# Fitting a minibinder to a Hint domain protein

The binder covers a patch of strands and loops on a Hedgehog/Intein (Hint) domain-containing protein from Alphaproteobacteria, where hydrophobic side chains lie among acidic ones.

Target sequence: MTNPFTNRVSSLSGPARDIAPVTPSDTADLPDAAIGLYVEAGGTVVLTTVRGQMRTVDVADFTILPVGVLRVHATGTTAAGIHAMVLA

Starting binder, 78 residues: SHQLKKIVEILKELFEKKAKAMLEEPGLRKKAEKNIANAKKSMRDFLDMLVEEHGISKKDAQEGYDSFVAHLDKILNQ

The predicted pose of the binder on its target:
Amino acid sequence: MTNPFTNRVSSLSGPARDIAPVTPSDTADLPDAAIGLYVEAGGTVVLTTVRGQMRTVDVADFTILPVGVLRVHATGTTAAGIHAMVLA
Amino acid sequence: SHQLKKIVEILKELFEKKAKAMLEEPGLRKKAEKNIANAKKSMRDFLDMLVEEHGISKKDAQEGYDSFVAHLDKILNQ
């Protein structure tokens, strides 16, 4: 374990992650609220915002979507390669 | 701003991997150019949101943007 002050995740064995792949789910929120999504293959993204509102957005390939997100839903989402960006 | 730099570096790596794979395929250069243009535009929008909503300095956002754009341009000008 290196210096805990500089390690920003609770994991004892891993480094902090500022961006992580998303598995869309109709039942589970993201592990941490995202400040944005990176979408590699464009399509439709069905998401719940940090304000609790369900939104459907169409995105092109290589889109960085500037939205606070609690959940990316499986039903209706056709985009792929979705990553959550977290500043925590 | 340390976390912003990390996010920008990870995005550079993800975009590079995908864009290079496209550029190696005949006929995909135009699509790769379009995708890179969209990445640049959406990065600007994302960084503007971080300045407005998350306390990131304009200086840090501009540095991240310039670094991102320079990286993607290098990929296209290989």

Binder helix 1 lies across target I19, Y38, F62 and M85, while helix 2 follows target D61 through P66. All structures and outcomes here are computed, and none has been checked by experiment. Changes carry forward only when a design becomes the current lead.

## 1. I36N+H54F

Problem: What does I36N+H54F do to the starting binder?

Solution: Predicted affinity falls. In the loop, binder F54 keeps histidine's contact with target I35 but loses target L87. On helix 2, N36 gives up a faint contact with target F62. Either change could be responsible.

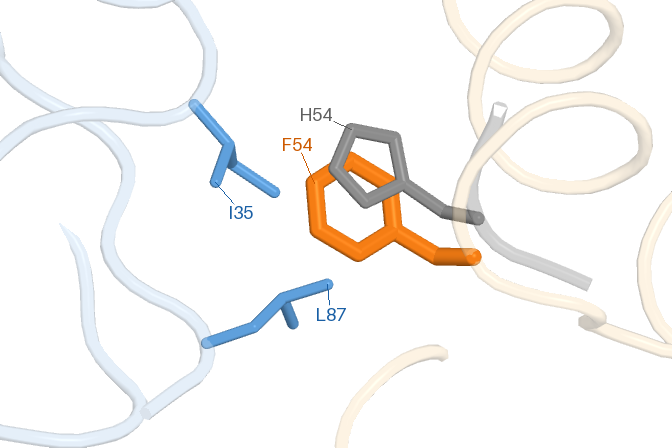
H54F beside target I35 and L87, with the old side chain gray, the new one orange and target residues blue. These views use one predicted model apiece and draw its polar contacts as dashes; a bond that most other predictions lack is treated as absent in the text.

## 2. H54V

Problem: How does H54V fare alone?

Solution: It is computed to be unfavorable. Valine loses target I35 and only grazes target L87. Both replacements suggest that histidine is better shaped to span these two residues.

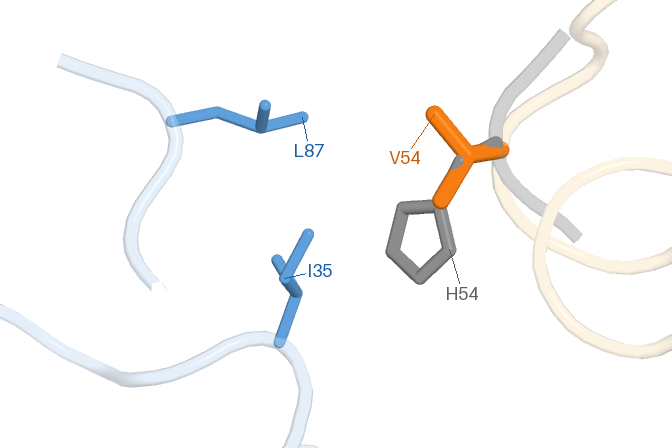
H54V with target I35 and L87.

## 3. I36T+S42V

Problem: What follows from I36T+S42V, both on helix 2?

Solution: Predicted affinity falls sharply, and the binder cannot be placed reliably. Binder S42 had hydrogen-bonded to the backbone of target I64, which valine's side chain cannot do. That may matter, but I36T could share the blame.

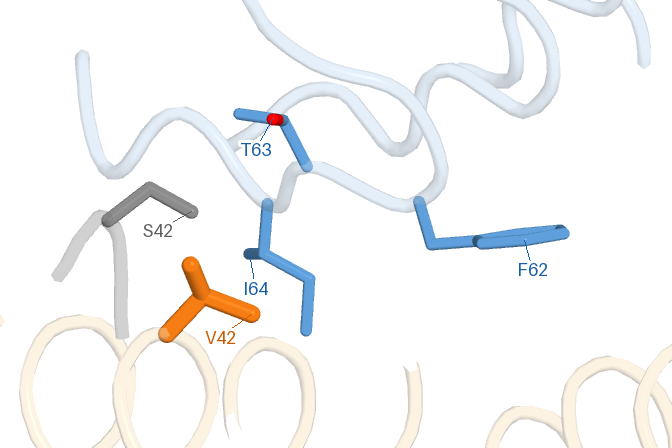
S42V with target F62, T63 and I64.

## 4. N35D

Problem: Does the negative charge of N35D on helix 2 matter?

Solution: Predicted affinity is essentially unchanged. Binder D35 still rests against target F62 but sits near the like charge of target D61. A new contact between binder M22 and target F62 may offset some repulsion, although binder A39 leaves that ring.

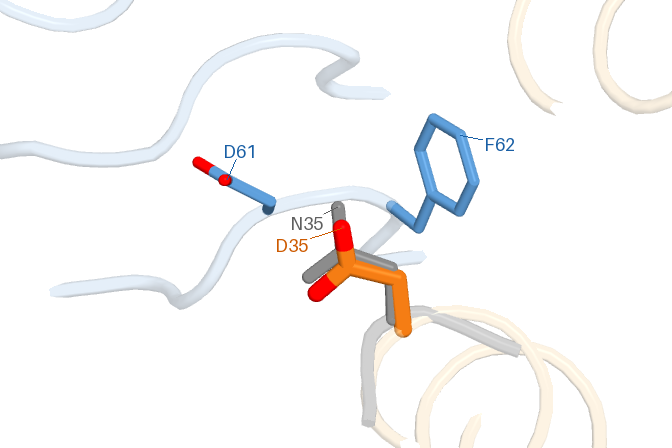
N35D with target D61 and F62.

## 5. D45L

Problem: What if D45L removes a charge from helix 2?

Solution: The change is computed to be neutral. Aspartate and leucine each only brush target P66, so the interface stays much the same.

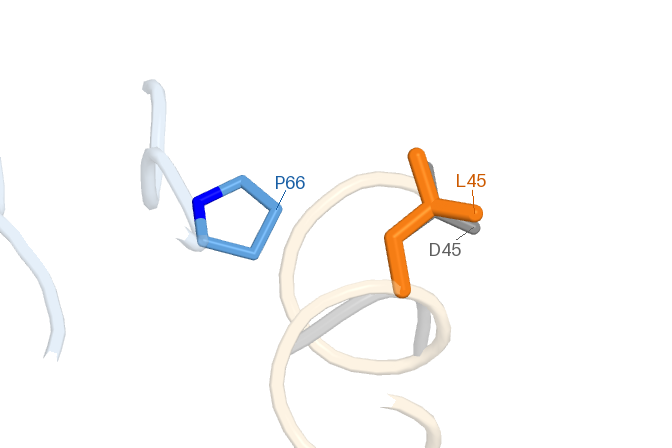
D45L with target P66.

## 6. A19T+S42Q

Problem: How does enlarging two small side chains with A19T+S42Q turn out?

Solution: It is computed to be strongly unfavorable. Binder Q42 keeps the hydrogen bond to target I64, while T19 on helix 1 loses a light contact with target F62. Target D61 loses its salt bridge to binder K31 and its backbone hydrogen bond to binder N38, suggesting that added bulk displaces helix 2.

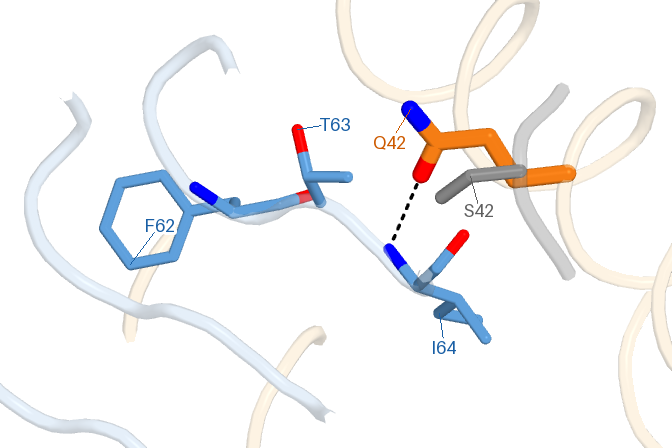
S42Q with target F62, T63 and I64.

## 7. S42T

Problem: What does the extra methyl group of S42T do?

Solution: Predicted affinity rises, and this design becomes the current lead. Binder T42 keeps the packing and backbone hydrogen bond with target I64, though it no longer rests on target T63. Threonine retains a hydroxyl, and its methyl may make the fit snugger.

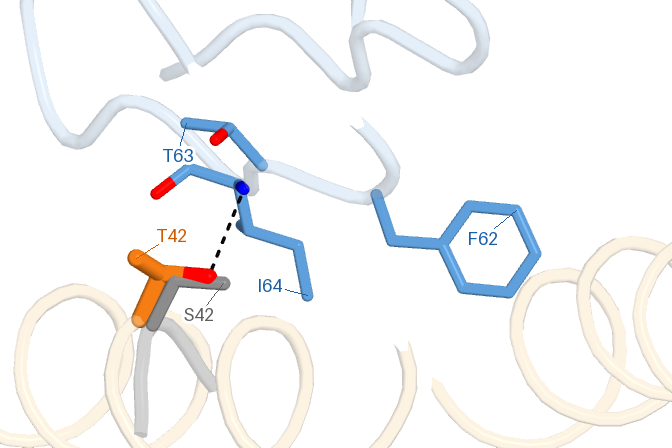
S42T with target F62, T63 and I64.

## 8. A19Y

Problem: With S42T in place, what comes of A19Y?

Solution: Predicted affinity falls steeply. Tyrosine contacts target F62 as alanine does in the current lead, but binder N35 parts from target D61 and binder L50 meets target I35. The large ring may force the binder to sit differently.

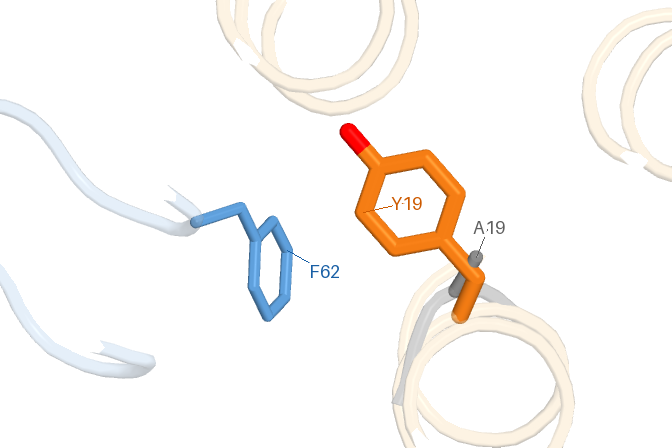
A19Y with target F62.

## 9. F15Y+F46N

Problem: What happens when F15Y+F46N replaces a phenylalanine on each of the first two helices?

Solution: The pair is computed to be highly unfavorable, and no dependable complex emerges. Binder F15 had touched target Y38, F62 and I64, while binder F46 covered target I35, I64, P66 and M85. Burying polar groups here is probably costly, though the two effects cannot be separated.

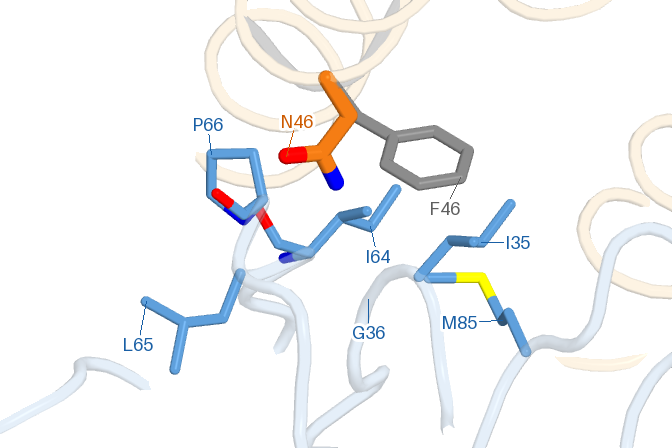
F46N laid onto the earlier design's pose, with target I35, I64, P66 and M85.

## 10. F15D+K18N

Problem: And F15D+K18N, both on helix 1?

Solution: Predicted affinity falls a long way, leaving the binder's placement uncertain. Binder D15 would bring a charge into a hydrophobic patch, and N18 may be too short to lie along target F62 as lysine does.

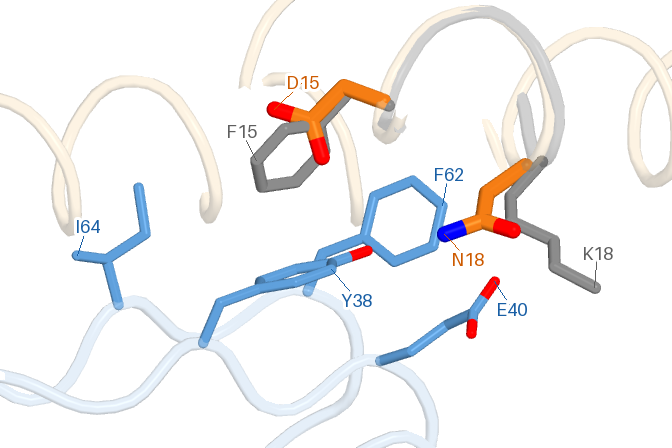
F15D and K18N laid onto the earlier design's pose, with target Y38, E40, F62 and I64.

## 11. K6G+N38R

Problem: K6G+N38R moves a positive charge from helix 1 to helix 2. With what result?

Solution: The design is computed to be unfavorable. Binder G6 forfeits lysine's salt bridge with target D18. Binder R38 reaches target A60 and keeps the hydrogen bond to the target D61 backbone, but loses the one to target T63. Either loss could contribute.

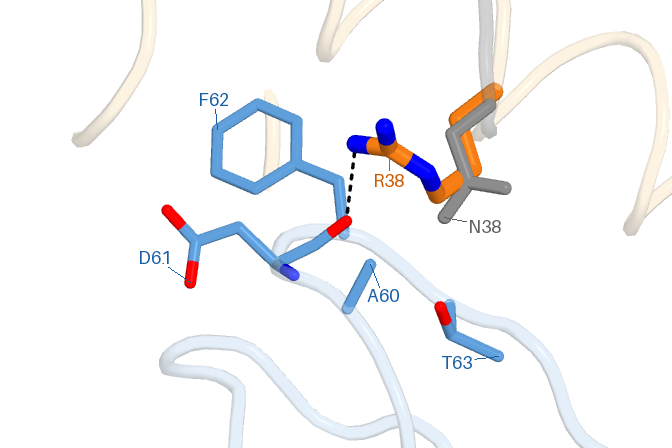
N38R with target A60, D61, F62 and T63.

## 12. L11G+L50M

Problem: Where does L11G+L50M leave the design?

Solution: Predicted affinity falls markedly. Binder M50 settles against target I35, but G11 abandons target I19, Y38 and M85. Glycine probably leaves a cavity and loosens helix 1, although neither change is tested alone.

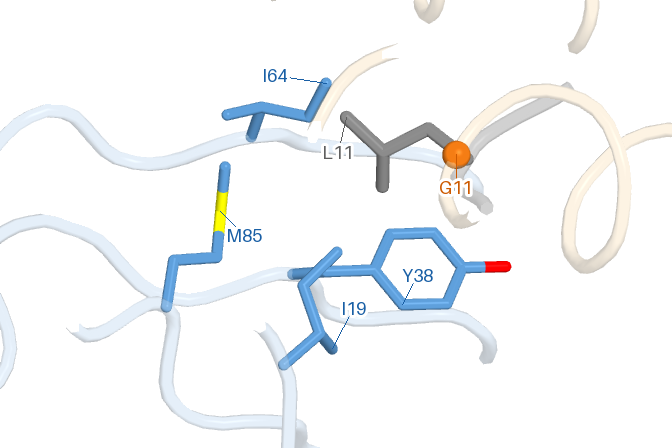
L11G with target I19, Y38, I64 and M85.

## 13. Q3I+N35T

Problem: What if Q3I+N35T trades two amides for branched side chains?

Solution: The trade is computed to be very unfavorable. Binder I3 touches target L87 but lacks glutamine's hydrogen bond to the backbone of target A88. Binder T35 retains its contacts with target D61 and F62. The contacts alone hardly explain so large a fall.

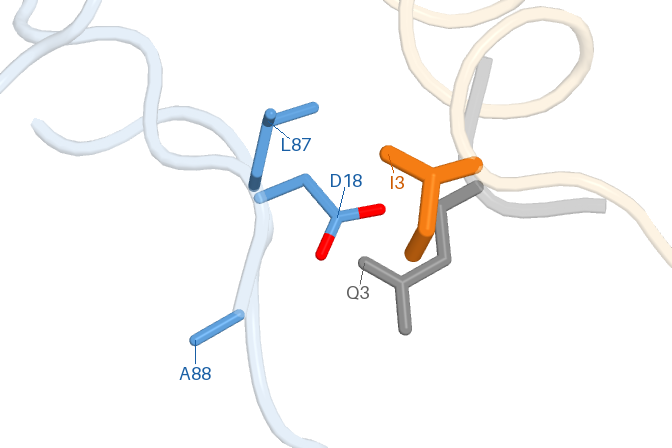
Q3I with target D18, L87 and A88.

## 14. A19L+D45L

Problem: How do the two leucines of A19L+D45L fare?

Solution: They are computed to be favorable, and both join S42T in the current lead. Binder L19 lies against target F62, while L45 still only skims target P66. Since D45L alone is neutral in the starting binder, A19L is the likelier contributor, perhaps filling space that cannot hold tyrosine.

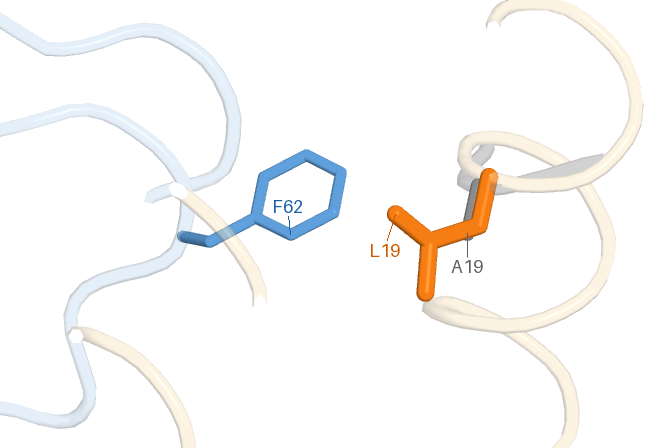
A19L with target F62.

## 15. F15I

Problem: What does F15I do in this background?

Solution: Predicted affinity rises, making this the current lead. Binder I15 keeps target Y38 and F62 but releases target I64. Binder I36 gains contact with target F62 as binder L19 loses it, and binder N35 returns to target D61. A smaller, still hydrophobic side chain may let helix 2 settle closer.

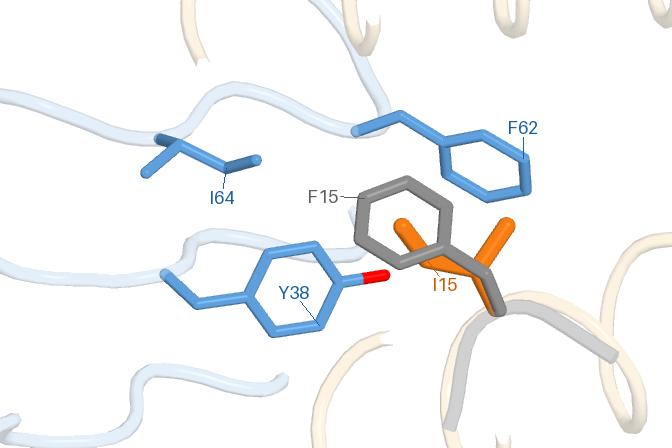
F15I with target Y38, F62 and I64.

## 16. I7N+M43F

Problem: What is the effect of I7N+M43F, on helices 1 and 2?

Solution: Predicted affinity falls. Binder N7 exchanges target M85 for target I19, and F43 barely meets target I64, where methionine sat closely. Binder Q3 also loses its hydrogen bond to target A88. Poorer hydrophobic packing at either site may be the cause.

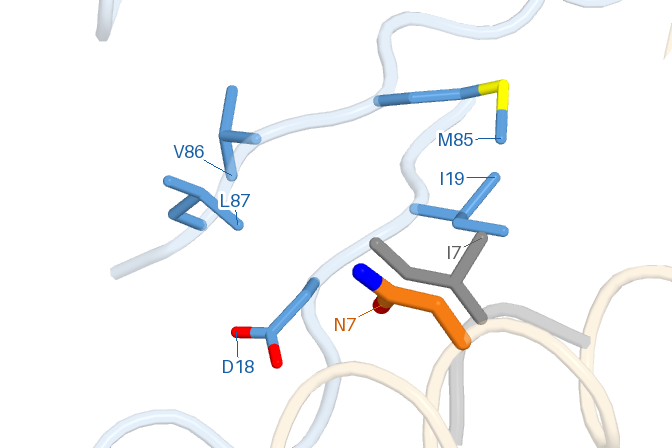
I7N with target D18, I19 and M85.

## What this target wants

The best design is number 15, carrying F15I+A19L+S42T+D45L, with predicted affinity far above that of the start.

Its sequence: SHQLKKIVEILKELIEKKLKAMLEEPGLRKKAEKNIANAKKTMRLFLDMLVEEHGISKKDAQEGYDSFVAHLDKILNQ

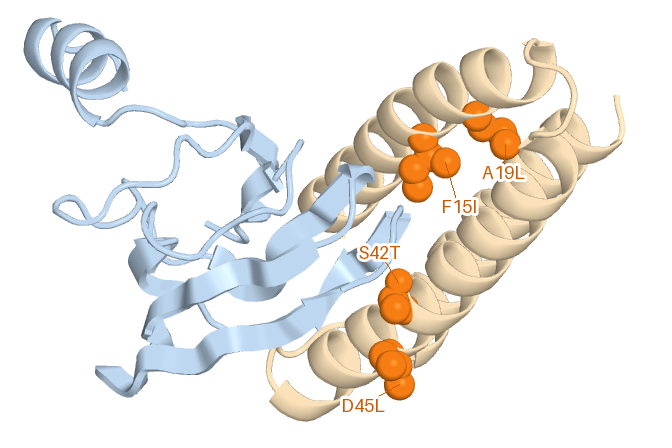
The whole final complex, with the target pale blue, the binder pale orange and side chains that differ from the start as orange spheres.

The predictions favor hydrophobic side chains at binder positions 7, 11, 15, 43 and 46, covering the target's surface around Y38, I64 and M85, though much of this evidence comes from paired changes. Size matters too: isoleucine is preferred to phenylalanine at binder position 15, and position 19 accepts leucine but not tyrosine.

Around this core, they favor polar binder residues with specific partners. T42 and Q3 hydrogen-bond to the target backbone, N38 reaches target T63, and K6 and K31 lie beside target D18 and D61. Histidine is preferred at binder position 54, while position 45 takes either aspartate or leucine.

The predictions argue against glycine or polar groups in the hydrophobic core, excess bulk near target F62, and changes that sacrifice hydrogen bonds at the rim.